# Designing a three-helix binder for a bacterial cupin: sixteen mutation trials

A methionine set among acidic and greasy neighbors is the most distinctive residue of this site. It belongs to the ChrR-like cupin domain-containing protein, a bacterial protein that is the target here.

Target sequence: MTPPLPDTARTHDSTPAAPQPPHLRSHYLDTNAMDWQPTQFEGITMKLLYADPATGMSTIMFKMEPGSVVPLHEHTSIEQTYMIEGSLEDAEGAANPGGFVWRPGGNMHVAKSPGGAVFISFFTKPNRFLGGEKFFTEASG

Starting binder, a minibinder of 84 residues: SREEARRELERLLEEIEEVVDDIEALVGDPEADLEFADRARSHYLAFRDAIDELPKFSDRTVELIERRMKEELAELRAERRRLQ

Here is the predicted structure of the unmutated complex.
């Protein structure tokens, strides 16, 4: 039986300040270092920033190529979106760079980006796609 | 064909609009009835927009939209009957 290697002793001289306990630690993300991942929709890629399976809440950064379309879907709860680049349009209007839009549960629409877009969306619950497609956090199995 | 599918969806959209118009004319003041009518109008507009973007969708998605519109029409007709 081989004895374990000694760890660095914390009782020797100066001990650094302890980090937060694991369940309380902050999670810093460099979104510029993350890769764009495909979604089930052509021309739309994403970066998953946060997901809570217990509540269904998620935060997702999206990139839409010019001319891409998010198919017909219903918002099951409040969705909030902040625009970074380009514009996101539907029949009600458009959100432009620096713009913010939120939609109540029950709102149903098709979203499109003729010129392309980058934005962050905050979902309190998953959207329901009327074509039967899975929500972005549910697509991986 | 996709053109045949578009014509069928446009026909369904016209039927949906007619029933939504009827429901809006029939509802009184109960908040639940007004909420249903408002949601029905919103869904009508969403279906119209989907038809406008139809060339962007796969054949599978078009099929599922048609099925959902038929289901919506059945639900709307049931609500119209309830209100009459």
């Amino acid at each position: 039986m081989t004895p374990p290697l000694p760890d660095t002793a914390r009782t020797h001289d100066s001990t650094p300040a302890a980090p937060q306990p694991p369940h309380l630690r902050s999670h810093y993300l460099d979104t510029n270092a993350m890769d764009w991942q495909p979604t089930q929709f052509e021309g739309i890629t994403m970066k998953l920033l946060y997901a809570d399976p217990a509540t269904g809440m998620s935060t997702i950064m999206f990139k839409m190529e010019p001319g891409s379309v998010v198919p017909l879907h219903e918002h099951t709860s409040i969705e909030q979106t902040y625009m970074i680049e380009g514009s996101l349009e539907d029949a009600e209007g458009a959100a432009n760079p620096g713009g913010f839009v939120w939609r109540p549960g029950g709102n149903m629409h098709v979203a499109k980006s003729p010129g392309g877009a980058v934005f962050i969306s905050f979902f309190t619950k998953p959207n329901r796609f009327l074509g039967g497609e899975k929500f972005f956090t549910e697509a991986s199995g | 064909s996709r053109e045949e599918a578009r014509r069928e969806l446009e026909r369904l959209l016209e039927e949906i609009e007619e029933v939504v118009d009827d429901i809006e004319a029939l509802v009184g003041d109960p908040e639940a009835d007004l909420e249903f009518a408002d949601r029905a109008r919103s869904h009508y507009l969403a279906f119209r927009d989907a038809i406008d973007e139809l060339p962007k969708f796969s054949d599978r998605t078009v099929e599922l939209i048609e099925r959902r519109m038929k289901e919506e029409l059945a639900e709307l007709r049931a609500e119209r009957r309830r209100l009459q």

The methionine is the target's M108, on a strand. Around it the target offers greasy side chains (V69, L72, V110, L130), acids (E74, D90, E92, E133) and a lysine, K112. A binder therefore has both oily surface to cover and charges to answer.

Every structure here is a model, and the direction of each change in binding was computed, never checked by experiment. For the starting binder, the model does not settle on a reliable placement against the target, so its contacts cannot be read. Each trial below is made from the best design so far.

## Trial 1: H43Y with K56I

H43Y and K56I, applied together to helix 2 of this binder, are predicted to yield a binder equivalent to the best design so far, which stays unchanged. H43Y swaps one aromatic ring for a larger one, while K56I trades a positive charge for a greasy side chain. Neither version has a reliable placement, so contacts cannot say whether the two mutations are each neutral or offset one another.

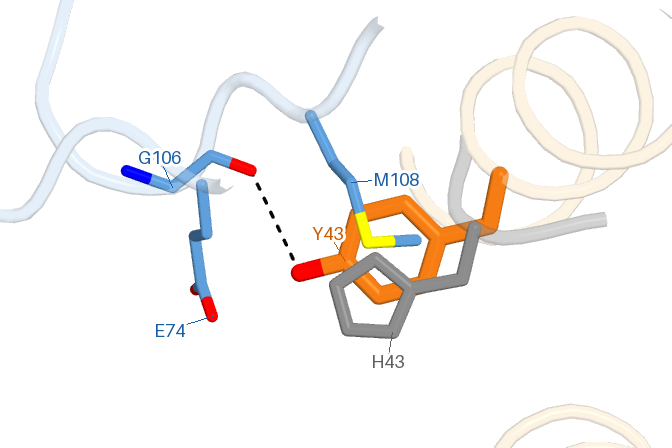
Close-up of H43Y, with the old side chain in gray, the new one in orange and the target's E74, G106 and M108 in blue. These views use one predicted model apiece and draw its polar contacts as dashes; only those that persist from model to model count as bonds in the text.

## Trial 2: F47H

Upon F47H, in the middle of helix 2, the complex with the target is predicted to form less readily, and F47 is kept. The placement is unreliable before and after, so no lost contact can be named. Histidine is also aromatic, but smaller and more polar than phenylalanine; a plausible reading is that this position needs the greasier ring.

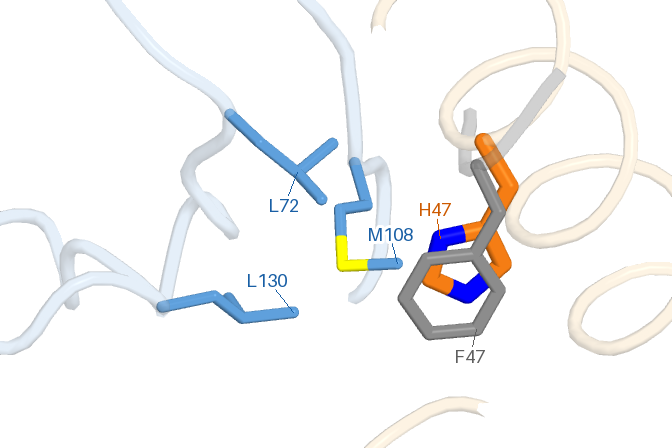
Close-up of F47H, with the target's L72, M108 and L130 drawn.

## Trial 3: D49Q with E53V

The computed verdict on D49Q plus E53V, both on helix 2, is inconsequential, and the best design so far does not change. The pair removes two negative charges from the binder, one replaced by a polar amide and the other by a small greasy side chain. With no dependable contacts on either side of the change, the model cannot show whether both acids are dispensable or one loss hides the other.

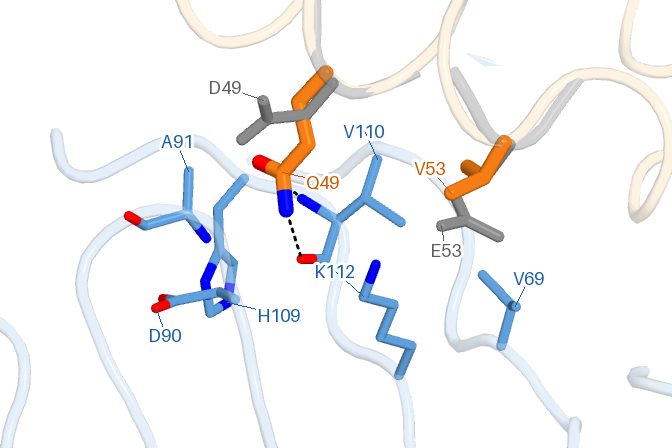
Close-up of D49Q and E53V, with the target's V69, D90, A91, H109, V110 and K112 drawn.

## Trial 4: P30D

P30D, applied to the loop ahead of helix 2, is predicted to yield a binder equivalent to the best design so far, which is retained. The mutation replaces a rigid, uncharged residue with an acid. No target contact can be assigned to either residue, so the contacts offer no explanation.

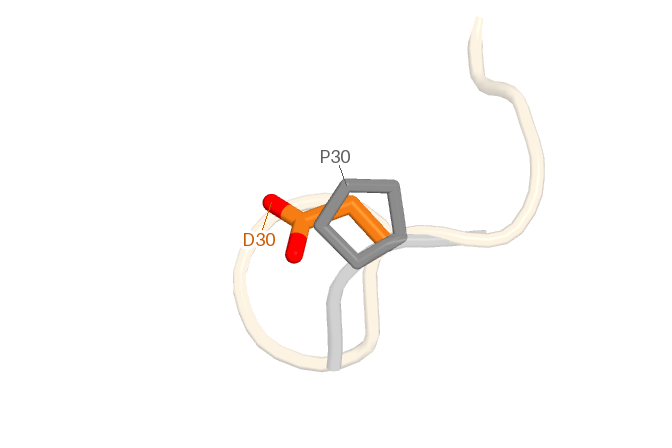
Close-up of P30D, with no target residue close enough to be drawn.

## Trial 5: A46V with R68E

Upon A46V on helix 2 and R68E on helix 3, the complex is predicted to form less readily, and neither mutation is kept. A46V adds bulk; R68E turns a positive charge into a negative one. Facing a site rich in acids, that reversal could well be costly, but the two changes were never separated and the contacts are unresolved, so the blame cannot be assigned.

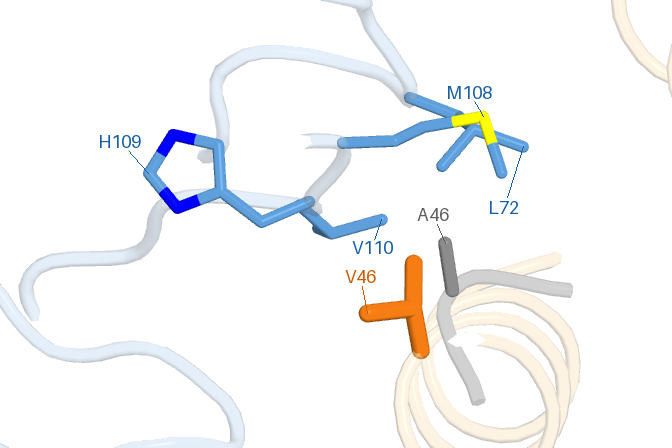
Close-up of A46V, with the target's L72, M108, H109 and V110 drawn.

## Trial 6: E53K

The computed verdict on E53K, on helix 2, is detrimental, so E53 stays. Here the acid becomes a base, whereas trial 3 made the same position neutral, alongside D49Q, without apparent cost. One inference fits both: a positive charge is unwelcome here, perhaps because the target's K112 is in the site. The unreliable placement leaves that unconfirmed.

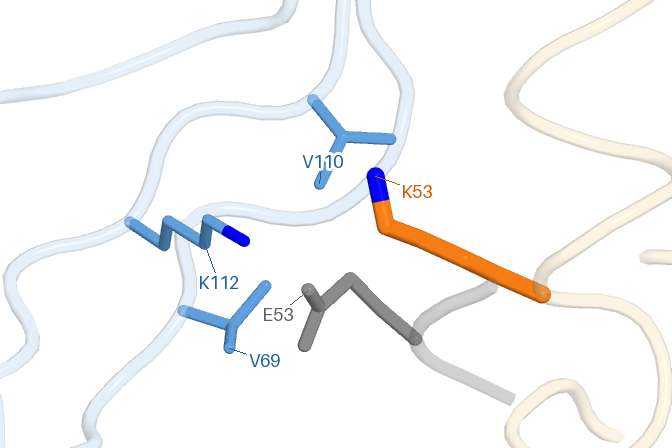
Close-up of E53K, with the target's V69, V110 and K112 drawn.

## Trial 7: A50V with E53K

A50V together with E53K, both on helix 2, is predicted to yield a looser binder of the target, and the best design so far stands. E53K is already predicted to be harmful alone, so it may account for the whole result. Whether the slightly larger valine at position 50 helps, hurts or does nothing cannot be told, since no contacts are resolved.

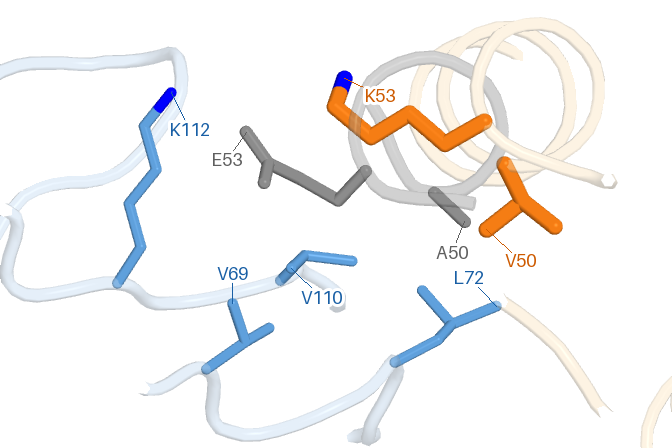
Close-up of A50V and E53K, with the target's V69, L72, V110 and K112 drawn.

## Trial 8: D49I

Upon D49I, on helix 2, the complex is predicted to form less readily, and D49 is retained. Isoleucine removes both the charge and the polarity of the aspartate. The polar glutamine in trial 3 was tolerated in its pair, so position 49 may prefer a polar side chain to a greasy one. Again, there is no reliable contact to test this against.

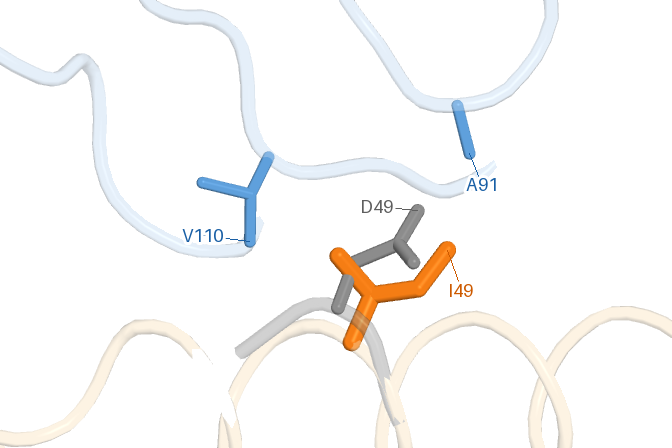
Close-up of D49I, with the target's A91 and V110 drawn.

## Trial 9: A46H with L64I

The computed verdict on A46H, on helix 2, plus L64I, on helix 3, is detrimental, and both are dropped. A46H puts a much larger, polar ring where alanine was; L64I only reshapes a greasy side chain. Added bulk at position 46 is a possible cause, as it was in trial 5, but both results come from pairs and neither has readable contacts.

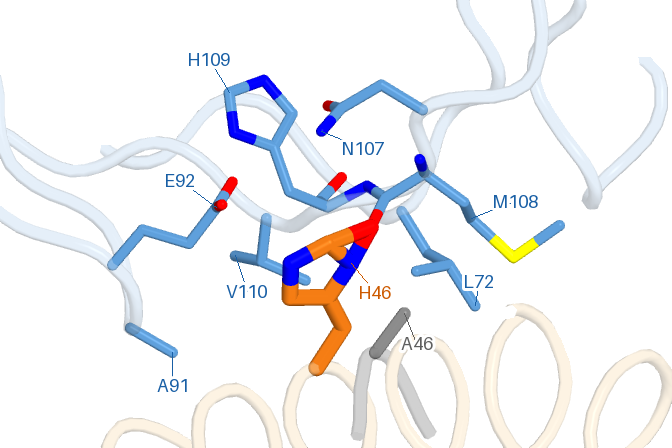
Close-up of A46H, with the target's L72, A91, E92, N107, M108, H109 and V110 drawn.

## Trial 10: T61Q with L64G

T61Q and L64G, applied together to helix 3, are predicted to yield a far tighter binder of the target, and both are carried forward. The model now places the binder reliably. Q61 lies against the target's P71, G131 and E133 and hydrogen-bonds to E133, which suits a polar amide beside an acid. G64, with no side chain to offer, only grazes L130. The old contacts are unknown and the mutations were not separated, so neither earns the credit alone.

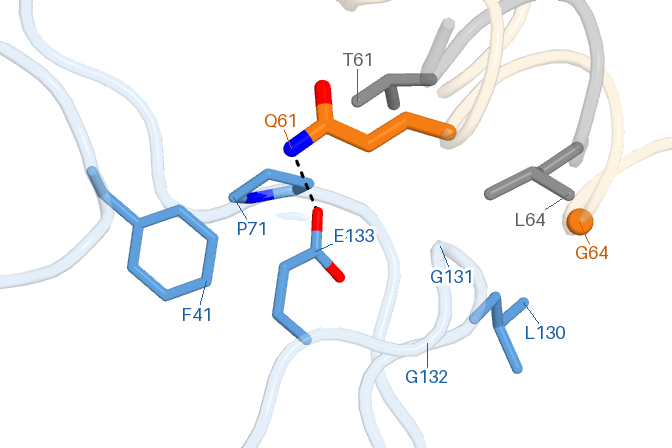
Close-up of T61Q and L64G, with the target's F41, P71, L130, G131, G132 and E133 drawn.

## Trial 11: S42R

Upon S42R, on helix 2, the complex is predicted to form more readily, and R42 joins the best design so far. S42 had no lasting contact with the target. R42 forms a salt bridge with the target's E92, so the likely reason for the gain is simple: a positive charge now answers an acid that serine left alone.

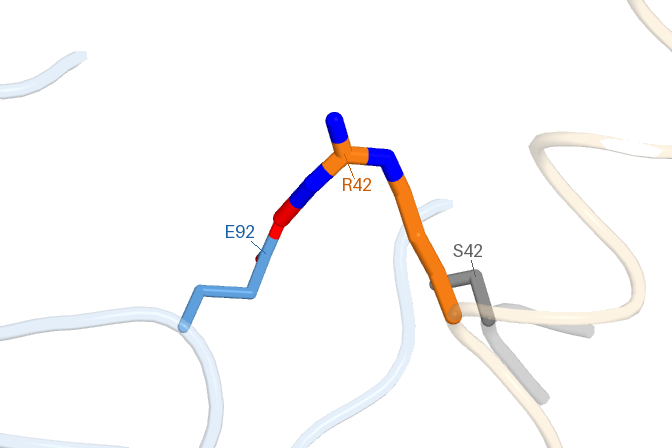
Close-up of S42R, with the target's E92 drawn.

## Trial 12: I65T

The computed verdict on I65T, on helix 3, is beneficial, and T65 is carried forward. Both the old isoleucine and the new, more polar threonine rest against the target's L72. Elsewhere, the binder's F57 loses its contacts with V69 and V110, which would not by itself suggest an improvement. The contacts do not explain this gain.

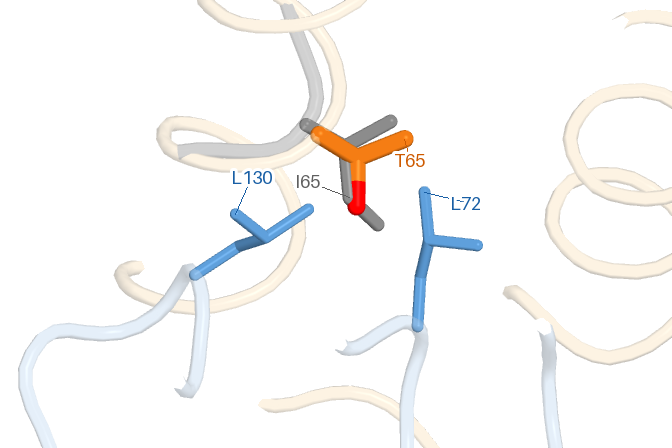
Close-up of I65T, with the target's L72 and L130 drawn.

## Trial 13: R67H

R67H, applied to helix 3, is predicted to yield a binder equivalent to the best design so far, which keeps R67. The arginine makes only a glancing contact with the target's L130, and the histidine makes no lasting one. With so little to lose, a neutral result is unsurprising.

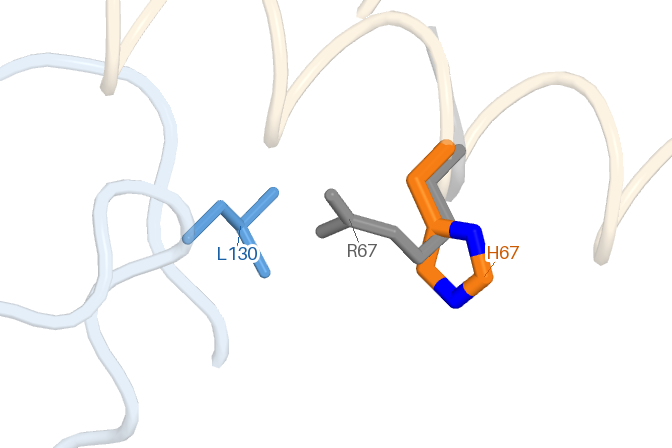
Close-up of R67H, with the target's L130 drawn.

## Trial 14: A50W

Upon A50W, on helix 2, the complex is predicted to form far less readily, and A50 is kept. The alanine sits against the target's L72; with tryptophan, the model no longer finds a dependable placement at all. The likely reason is size: a small side chain fits close to L72, and a very large one probably does not.

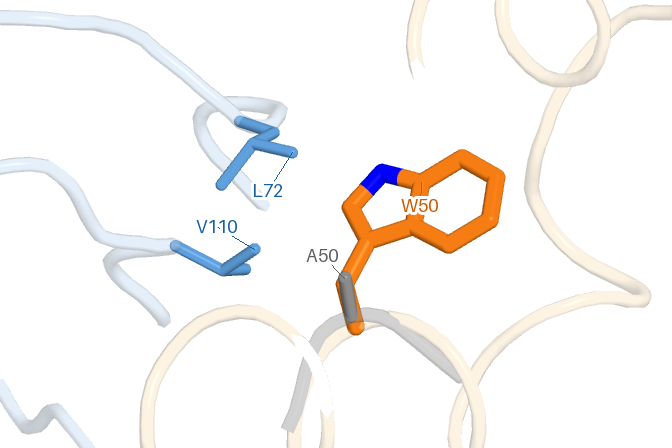
Close-up of A50W, with the target's L72 and V110 drawn.

## Trial 15: L45V

The computed verdict on L45V, on helix 2, is inconsequential, and L45 stays. Both the leucine and the shorter valine make only slight contact with the target's A91. The binder's E53 gains a salt bridge with K112 in this model, yet no predicted improvement follows, and the contacts do not say why.

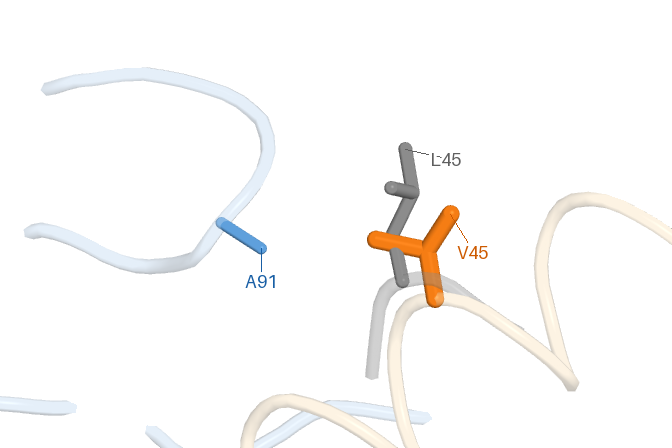
Close-up of L45V, with the target's A91 drawn.

## Trial 16: Q61E

Q61E, applied to helix 3, is predicted to yield a binder equivalent to the best design so far, which keeps Q61. Q61 touches the target's P71 and E133 and hydrogen-bonds to E133. E61 keeps those neighbors and adds G131, but gives up the hydrogen bond and brings one negative charge near another. That should be unfavorable; the retained contact may compensate, though the model does not prove it.

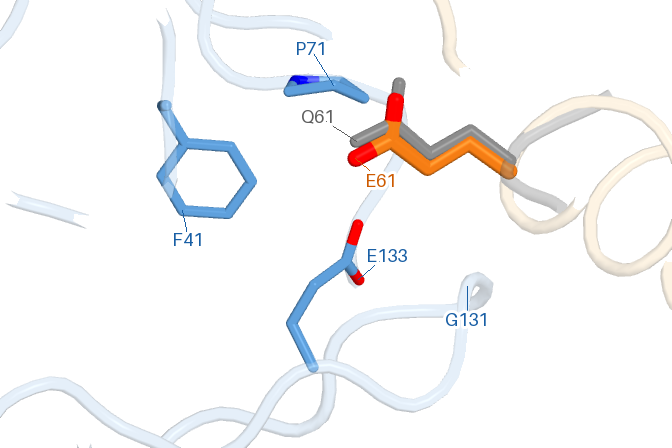
Close-up of Q61E, with the target's F41, P71, G131 and E133 drawn.

## The best design overall

The best design is the one reached in trial 12, carrying S42R, T61Q, L64G and I65T. It is predicted to bind far better than the starting binder, through an interface the model places with confidence.

Final binder: SREEARRELERLLEEIEEVVDDIEALVGDPEADLEFADRARRHYLAFRDAIDELPKFSDRQVEGTERRMKEELAELRAERRRLQ

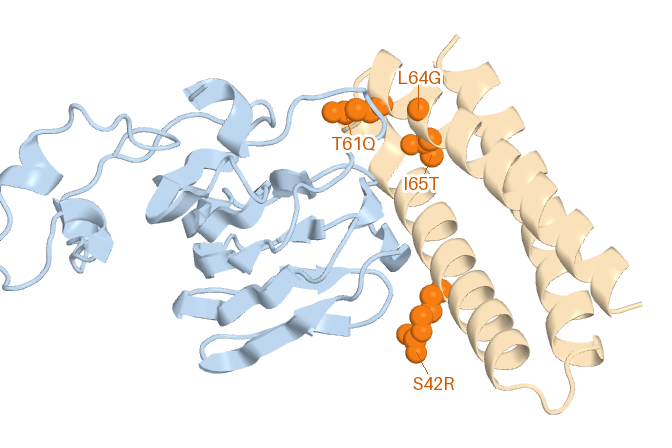
The whole final complex, with the target in pale blue, the binder in pale orange and the side chains that differ from the start as orange spheres.

## What this target wants from a binder

The predictions favor a greasy center on helix 2. F47 covers the target's L72 and M108, and the more polar histidine is predicted to be worse there. A50 sits against L72 and should stay small: tryptophan is strongly disfavored, while valine was tried only beside the harmful E53K. F57 adds contact with P71, and T65 shows that a modest, partly polar side chain can serve against L72.

Around that center, charges should be matched. R42 pairs with E92, the clearest single gain with a contact to explain it. R68 pairs with E74 and also touches M108 and L130; reversing its charge was predicted to hurt, though only together with A46V. D49 pairs with K112, and isoleucine is disfavored there. E53 lies against V110 and K112, where lysine is best avoided. Losing both acids at once, through D49Q and E53V, looked neutral, so neither appears indispensable.

Polar side chains also reach the target's backbone: H43 hydrogen-bonds to G106, and K56 to G67. Replacing both together made no predicted difference, but that was tested before the placement became reliable, so their value remains open. At position 61, glutamine suits P71 and E133, and glutamate is predicted to do equally well. Glycine at 64 is supported only in combination with Q61. Larger side chains at position 46 look risky, on the evidence of two mixed pairs.